Mutating a minibinder against the N-domain of a Clp chaperone

A phenylalanine in a loop of the target marked one end of the binding site, where it met several binder side chains. Beyond it lay a surface rich in further phenylalanines and leucines, bordered by lysines and arginines. The target was the N-domain of a Clp chaperone from Eustigmatophyceae, and the binder was a 69-residue miniprotein with two helices and a C-terminal tail. All structures and binding outcomes described here came from computation, and none from experiment.

Target sequence: MLVKKKGMPKKVNIFSGKLFSLQLKKALFYAFLEARRQKINVIDSQLLLFGLLKTNDSSINRLFQKIYKTRTLSQNPIEKLINKLKVNFQFKSESITFSVDREFPNFSRPVKRLLFFLVRLGKKEQVTVITTLQVLTHLLRHKSLAKLVKDSLIMKI

Starting binder sequence: DDDDDDDDDEEELMFKLFDLLMEGFYKKVKKYKKKVSKKGLSEEESKKLILKAMQKLFFEAFDVDMSAL

Binder helix 1 ran from the target's R120 and F116 to that loop phenylalanine, F104. Helix 2 covered the target's L22 to R36, and the tail lay along its G17 to L19. Each round introduced several mutations together into the incumbent, the best binder so far, which was initially the starting design.

1. Predicted binding to the target under D7E, F15E, K33Q and F59Y was preserved, and the incumbent stayed. Binder Y59 met the same target residues as the phenylalanine had: L22, K25, K26 and F29. Binder E15 gave up contact with the target's K112 and R113 but formed a salt bridge to R109, perhaps compensating for the lost ring. Binder E7 lost the bridge to target R120, and Q33 replaced the bridge to target E103 with a hydrogen bond.

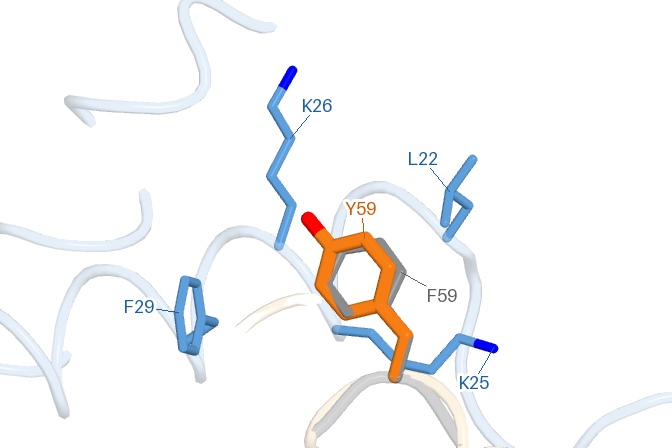
Binder F59Y beside target L22, K25, K26 and F29, with the old side chain in gray, the new one in orange and target residues in blue. Dashes in these pictures mark polar contacts in a single prediction; the text counts only contacts that most of the models share.

2. The next mutant carried E10L, D19W, F59Q and V64W; its predicted binding was greatly diminished. Binder positions 10 and 19 lost their salt bridges to target R120 and K112, while Q59 no longer reached target K26 or F29. The pose shifted, with binder W19 against the target's F104 and N106, and W64 against its F15 and L19. These new contacts apparently could not replace the old ones.

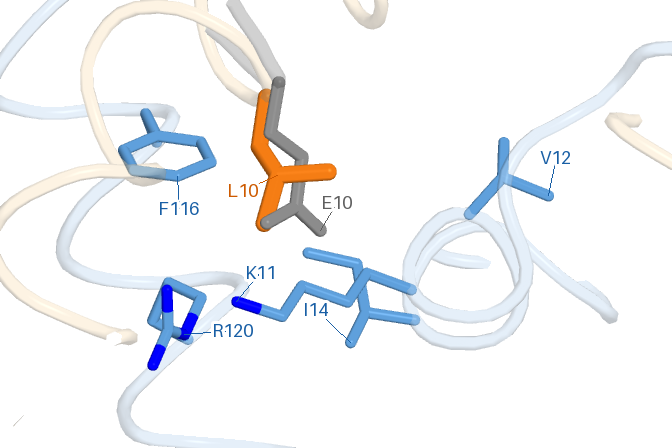
E10L with target K11, V12, I14, F116 and R120, the old binder laid onto the new pose.

3. The modelled grip of the F15Y, F25Y, L51V and L69F variant loosened sharply. The shorter binder V51 no longer reached target L33. In the tail, F69 lost target L19, and both the D65 salt bridge to target K18 and the M66 backbone hydrogen bond to target G17 disappeared. The two tyrosines largely kept their neighbours, so the cost may have arisen at helix 2 and the tail.

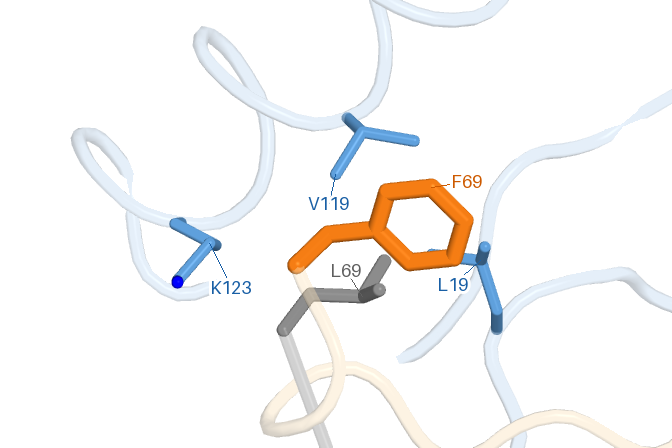
L69F with target L19, V119 and K123.

4. Q55I, F58L, V64L and D65E rendered the binder far less potent in the prediction, which yielded no reliable arrangement of the complex. In the incumbent, Q55 and F58 had rested against target F29, F58 also against L28, and positions 64 and 65 had held the target's L19 and K18. Shrinking F58 may have weakened the hydrophobic centre, but no new contacts could be read.

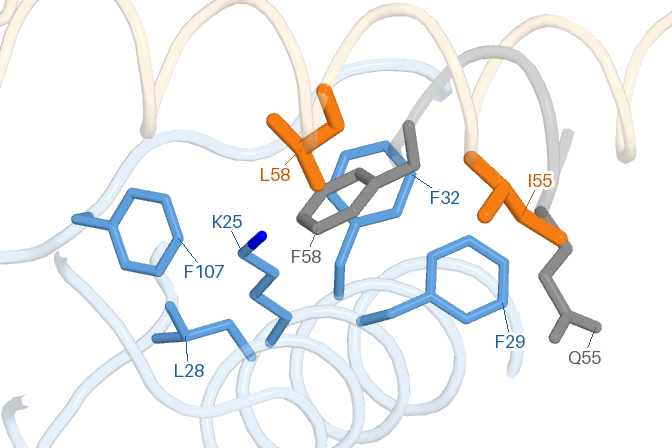
F58L and Q55I with target K25, L28, F29, F32 and F107.

5. Following D19H, F25L, F62L and D65E, the binder was predicted to bind much more weakly, in a shifted pose. Binder H19 and E65 lost the salt bridges to target K112 and K18. Binder L25 left target F32, and L62 kept target K25 and L28 but lost F20. With losses spread across both helices and the tail, no single mutation could be blamed.

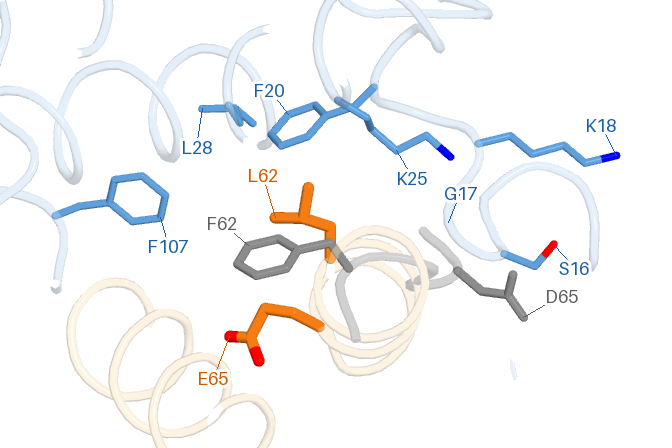
F62L and D65E with target S16, G17, K18, F20, K25, L28 and F107.

6. For M54H, Q55I, F62Q and V64L, the computed call was far worse, and the binder could not be placed with confidence. Binder M54 had lain against target F29, F32 and R36, and F62 against target F20, K25 and L28. Putting polar groups on these largely hydrophobic patches was plausibly costly, although the changes beside target F29 and L19, at binder positions 55 and 64, may have contributed.

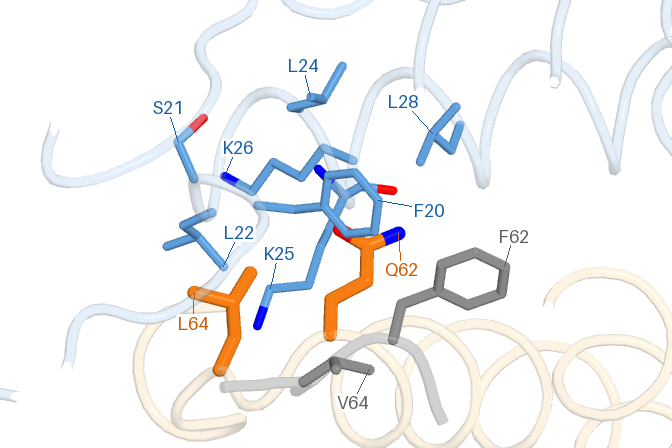
F62Q and V64L laid onto the earlier design's pose, with target F20, S21, L22, L24, K25, K26 and L28.

7. Predicted binding under E12I, Q55I, F59P and D65G was severely impaired. Binder P59 retained only K25 of the target residues that the phenylalanine had covered, and proline, lacking a backbone NH, may also have disturbed helix 2. Binder I12 and G65 lost their salt bridges to target R109 and K18, whereas I55 stayed against target F29.

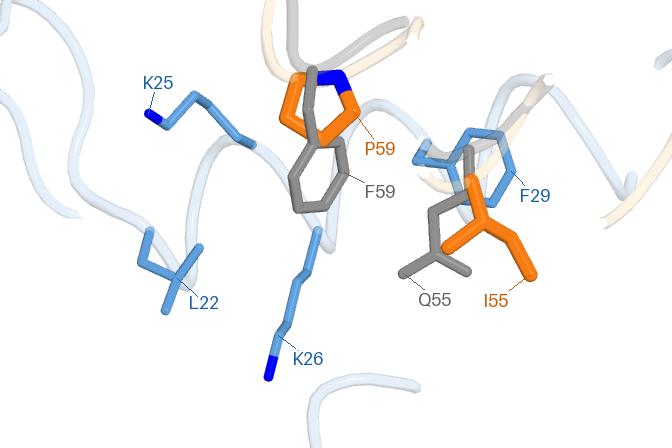
F59P and Q55I with target L22, K25, K26 and F29.

8. The mutant with E10L, F15D, F18Y and K30M showed heavily diminished binding in the model. Binder L10 again lost the bridge to target R120, and D15 exchanged broad contact with target R109, K112 and R113 for a bridge to K112. Binder M30 stayed on target F104. Binder Y18 kept the target's F20, K112 and L115, but its hydroxyl may have been poorly accommodated in those mostly nonpolar surroundings.

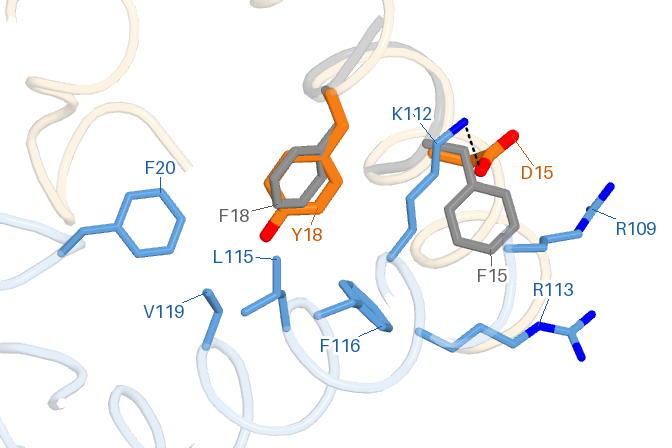
F18Y and F15D with target F20, R109, K112, R113, L115, F116 and V119.

9. The predicted grip of the D7E, E10K, M14F and Y26K variant tightened, and it became the incumbent. Binder E7 kept the bridge to target R120 and added contact with F116, while F14 lay against target L115 and F116, where the methionine had met F116 and V119. Better coverage of this hydrophobic patch may have helped. The other changes did not explain the gain: binder K10 brought a like charge near target R120, and K26, though still on target F104, lost the tyrosine's contact with F32 and its hydrogen bonds to the loop backbone.

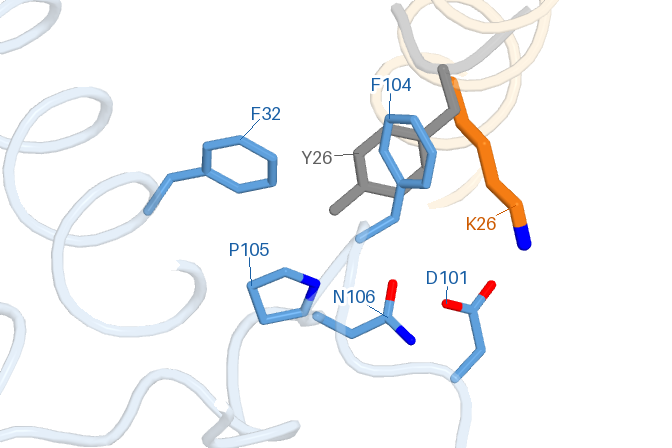
Y26K with target F32, D101, F104, P105 and N106.

10. Relative to this new incumbent, F18Y, K26L, Q55F and D65Q made the binder far less potent by prediction, and no dependable complex emerged. Binder F18 had sat among target F107, K112 and L115, K26 against target F104, and Q55 against target F29, while D65 had only grazed the target. Tyrosine at position 18 had now accompanied a large loss twice, suggesting that its hydroxyl was unwelcome.

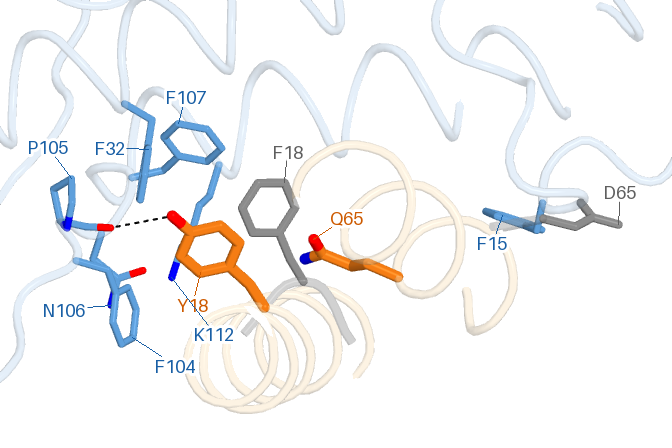
F18Y and D65Q with target F15, F32, F104, P105, N106, F107 and K112.

11. Following F15V, Q55Y, F59Y and D65K, the binder was expected to bind about as strongly as before, and the mutations were not retained. Binder Y55 and Y59 kept their predecessors' contacts along the target's L22 to F29, and V15 held target R109 and K112 while losing R113. Charge reversal at binder position 65 was tolerated, consistent with its marginal contact in this incumbent.

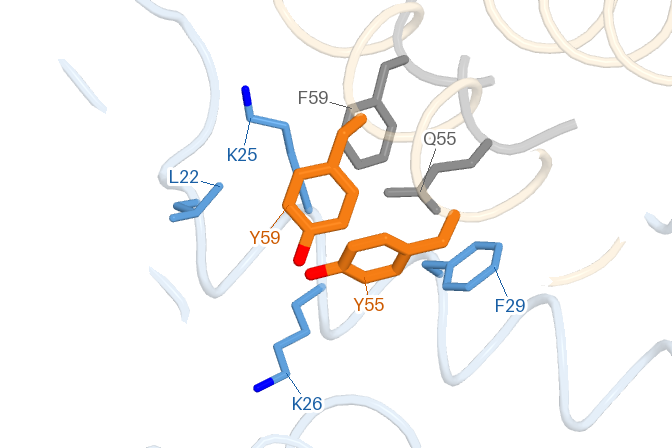
F59Y and Q55Y with target L22, K25, K26 and F29.

12. For E7D, F62Y, S67E and L69A, the computed call was no real difference, leaving the incumbent in place. Binder D7 still bridged to target R120 but lost F116, and Y62 kept target K25 while trading F20 for F107. In the tail, A69 exchanged a backbone hydrogen bond to target K123 for contact with L19, and E67 remained peripheral. Losses and gains appeared to balance.

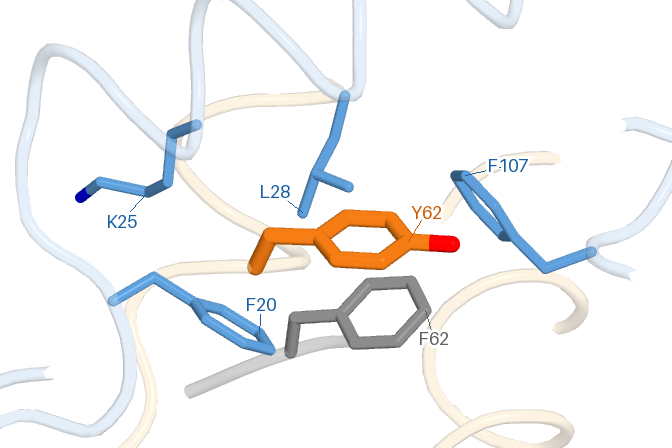
F62Y with target F20, K25, L28 and F107.

13. Predicted binding under F18L, S37A, V64A and M66F was improved, and this variant became the incumbent. Binder F66 kept the methionine's contact with target L19 and also reached F20, a hydrophobic neighbour well suited to an aromatic ring. The smaller binder L18 retained only target K112, A64 merely brushed target G17, and position 37 stayed out of contact. Binder D19 and M22 newly engaged target N106. F66 offered a plausible explanation, but was never tested alone.

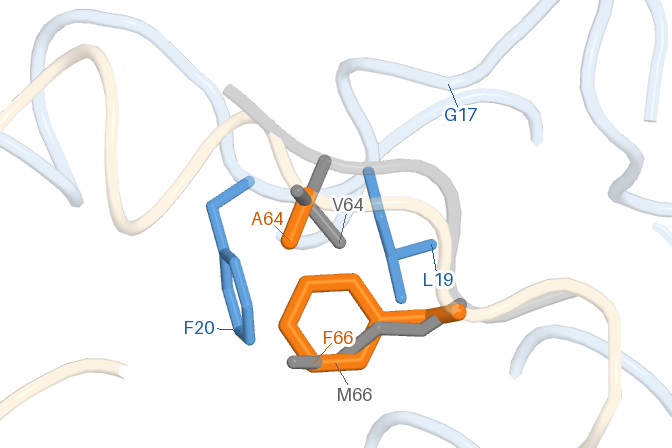
M66F and V64A with target G17, L19 and F20.

14. The following mutant combined D19I, F59D, D63R and D65F; its predicted binding was drastically diminished, with no trustworthy placement on the target. Binder D19 had bonded to target N106 and K112, and D63 had bridged to target K25. Isoleucine could make neither bond, and arginine would probably be repelled by the target's lysines. F59D also removed the ring lying against target L22, K25 and K26. Position 65 had no steady contact to lose.

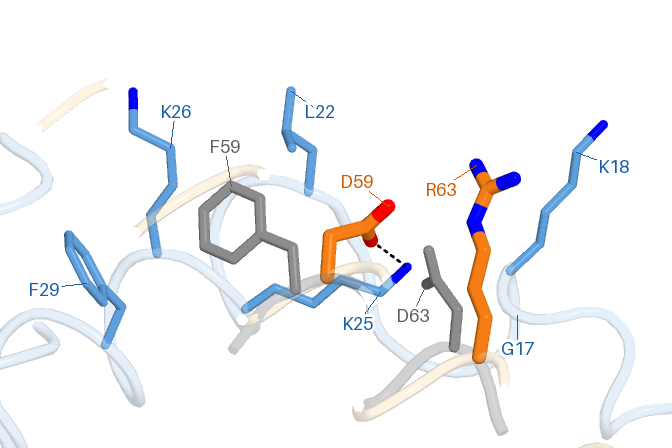
F59D and D63R with target G17, K18, L22, K25, K26 and F29.

15. The modelled grip of the D6T, K30L, Q55R and F62L variant neither tightened nor loosened, so the incumbent stood. Binder L62 lost target F107 but kept F20, K25 and L28, showing that this position could manage without a ring. Binder L30 stayed on target F104, and R55 on target F29 despite the like charge of target K26 nearby. Position 6 remained outside the interface.

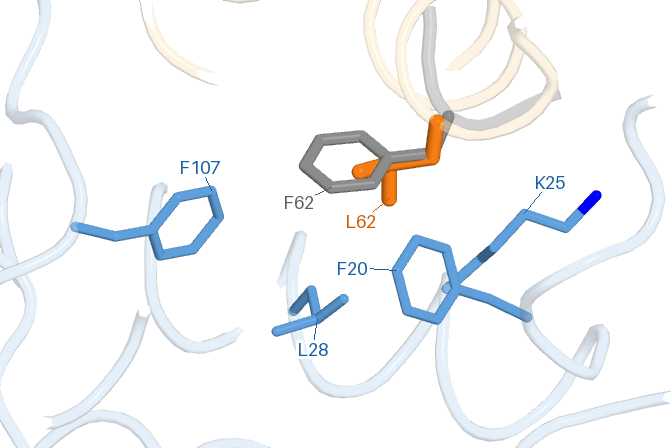
F62L with target F20, K25, L28 and F107.

16. F58L, F62Y, A64L and L69F left the binder less potent in the prediction, and were discarded. Binder L58 kept target F29 and F32 but lost L28, while F69 moved from target V119 to F116 and lost its backbone hydrogen bond to K123. Binder M22 also lost target F32 and F107. Since the contacts of binder Y62 and L64 were unchanged, positions 58 and 69 seemed the likelier causes.

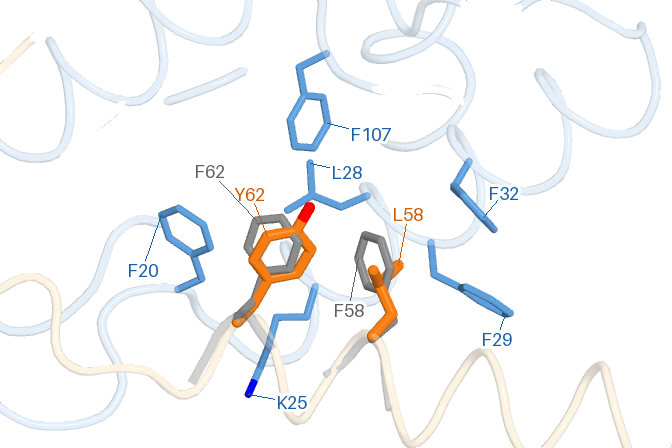
F62Y and F58L with target F20, K25, L28, F29, F32 and F107.

The best design was that of round 13, carrying D7E, E10K, M14F, F18L, Y26K, S37A, V64A and M66F. It was predicted to bind far better than the starting design, with a confidently modelled interface.

Final binder sequence: DDDDDDEDDKEELFFKLLDLLMEGFKKKVKKYKKKVAKKGLSEEESKKLILKAMQKLFFEAFDADFSAL

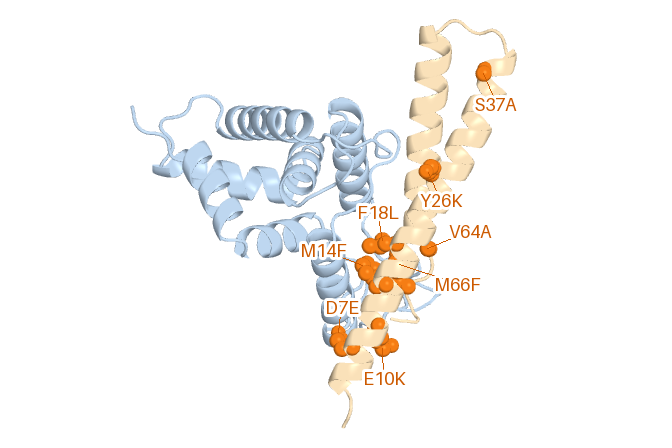
The whole final complex, with the target in pale blue, the binder in pale orange and side chains that differ from the start as orange spheres.

Although no mutation was tested in isolation, the predictions favored broad hydrophobic coverage of this target. On binder helix 2, that meant M54 and F58 over target F29 and F32, L51 against target L33, phenylalanine or tyrosine at 59, and phenylalanine, tyrosine or leucine at 62. Elsewhere, they favored binder F14 against target L115, F116 and V119, F25 against target F32 and F104, F66 against target L19 and F20, and a nonpolar residue at 18. They also favored acids facing the basic border, with binder E7, E11, D19 and D63 paired to target R120, R113, K112 and K25. Binder positions 15, 30, 55 and 65 accepted some changes of chemistry.

The binder substitutions to avoid, on this evidence, were those seen only in variants with weaker predicted binding: replacement of D19 or F25, leucine at 10 or 58, tyrosine at 18, isoleucine at 55, glutamine, proline or aspartate at 59, residues larger than valine at 64, and phenylalanine at 69.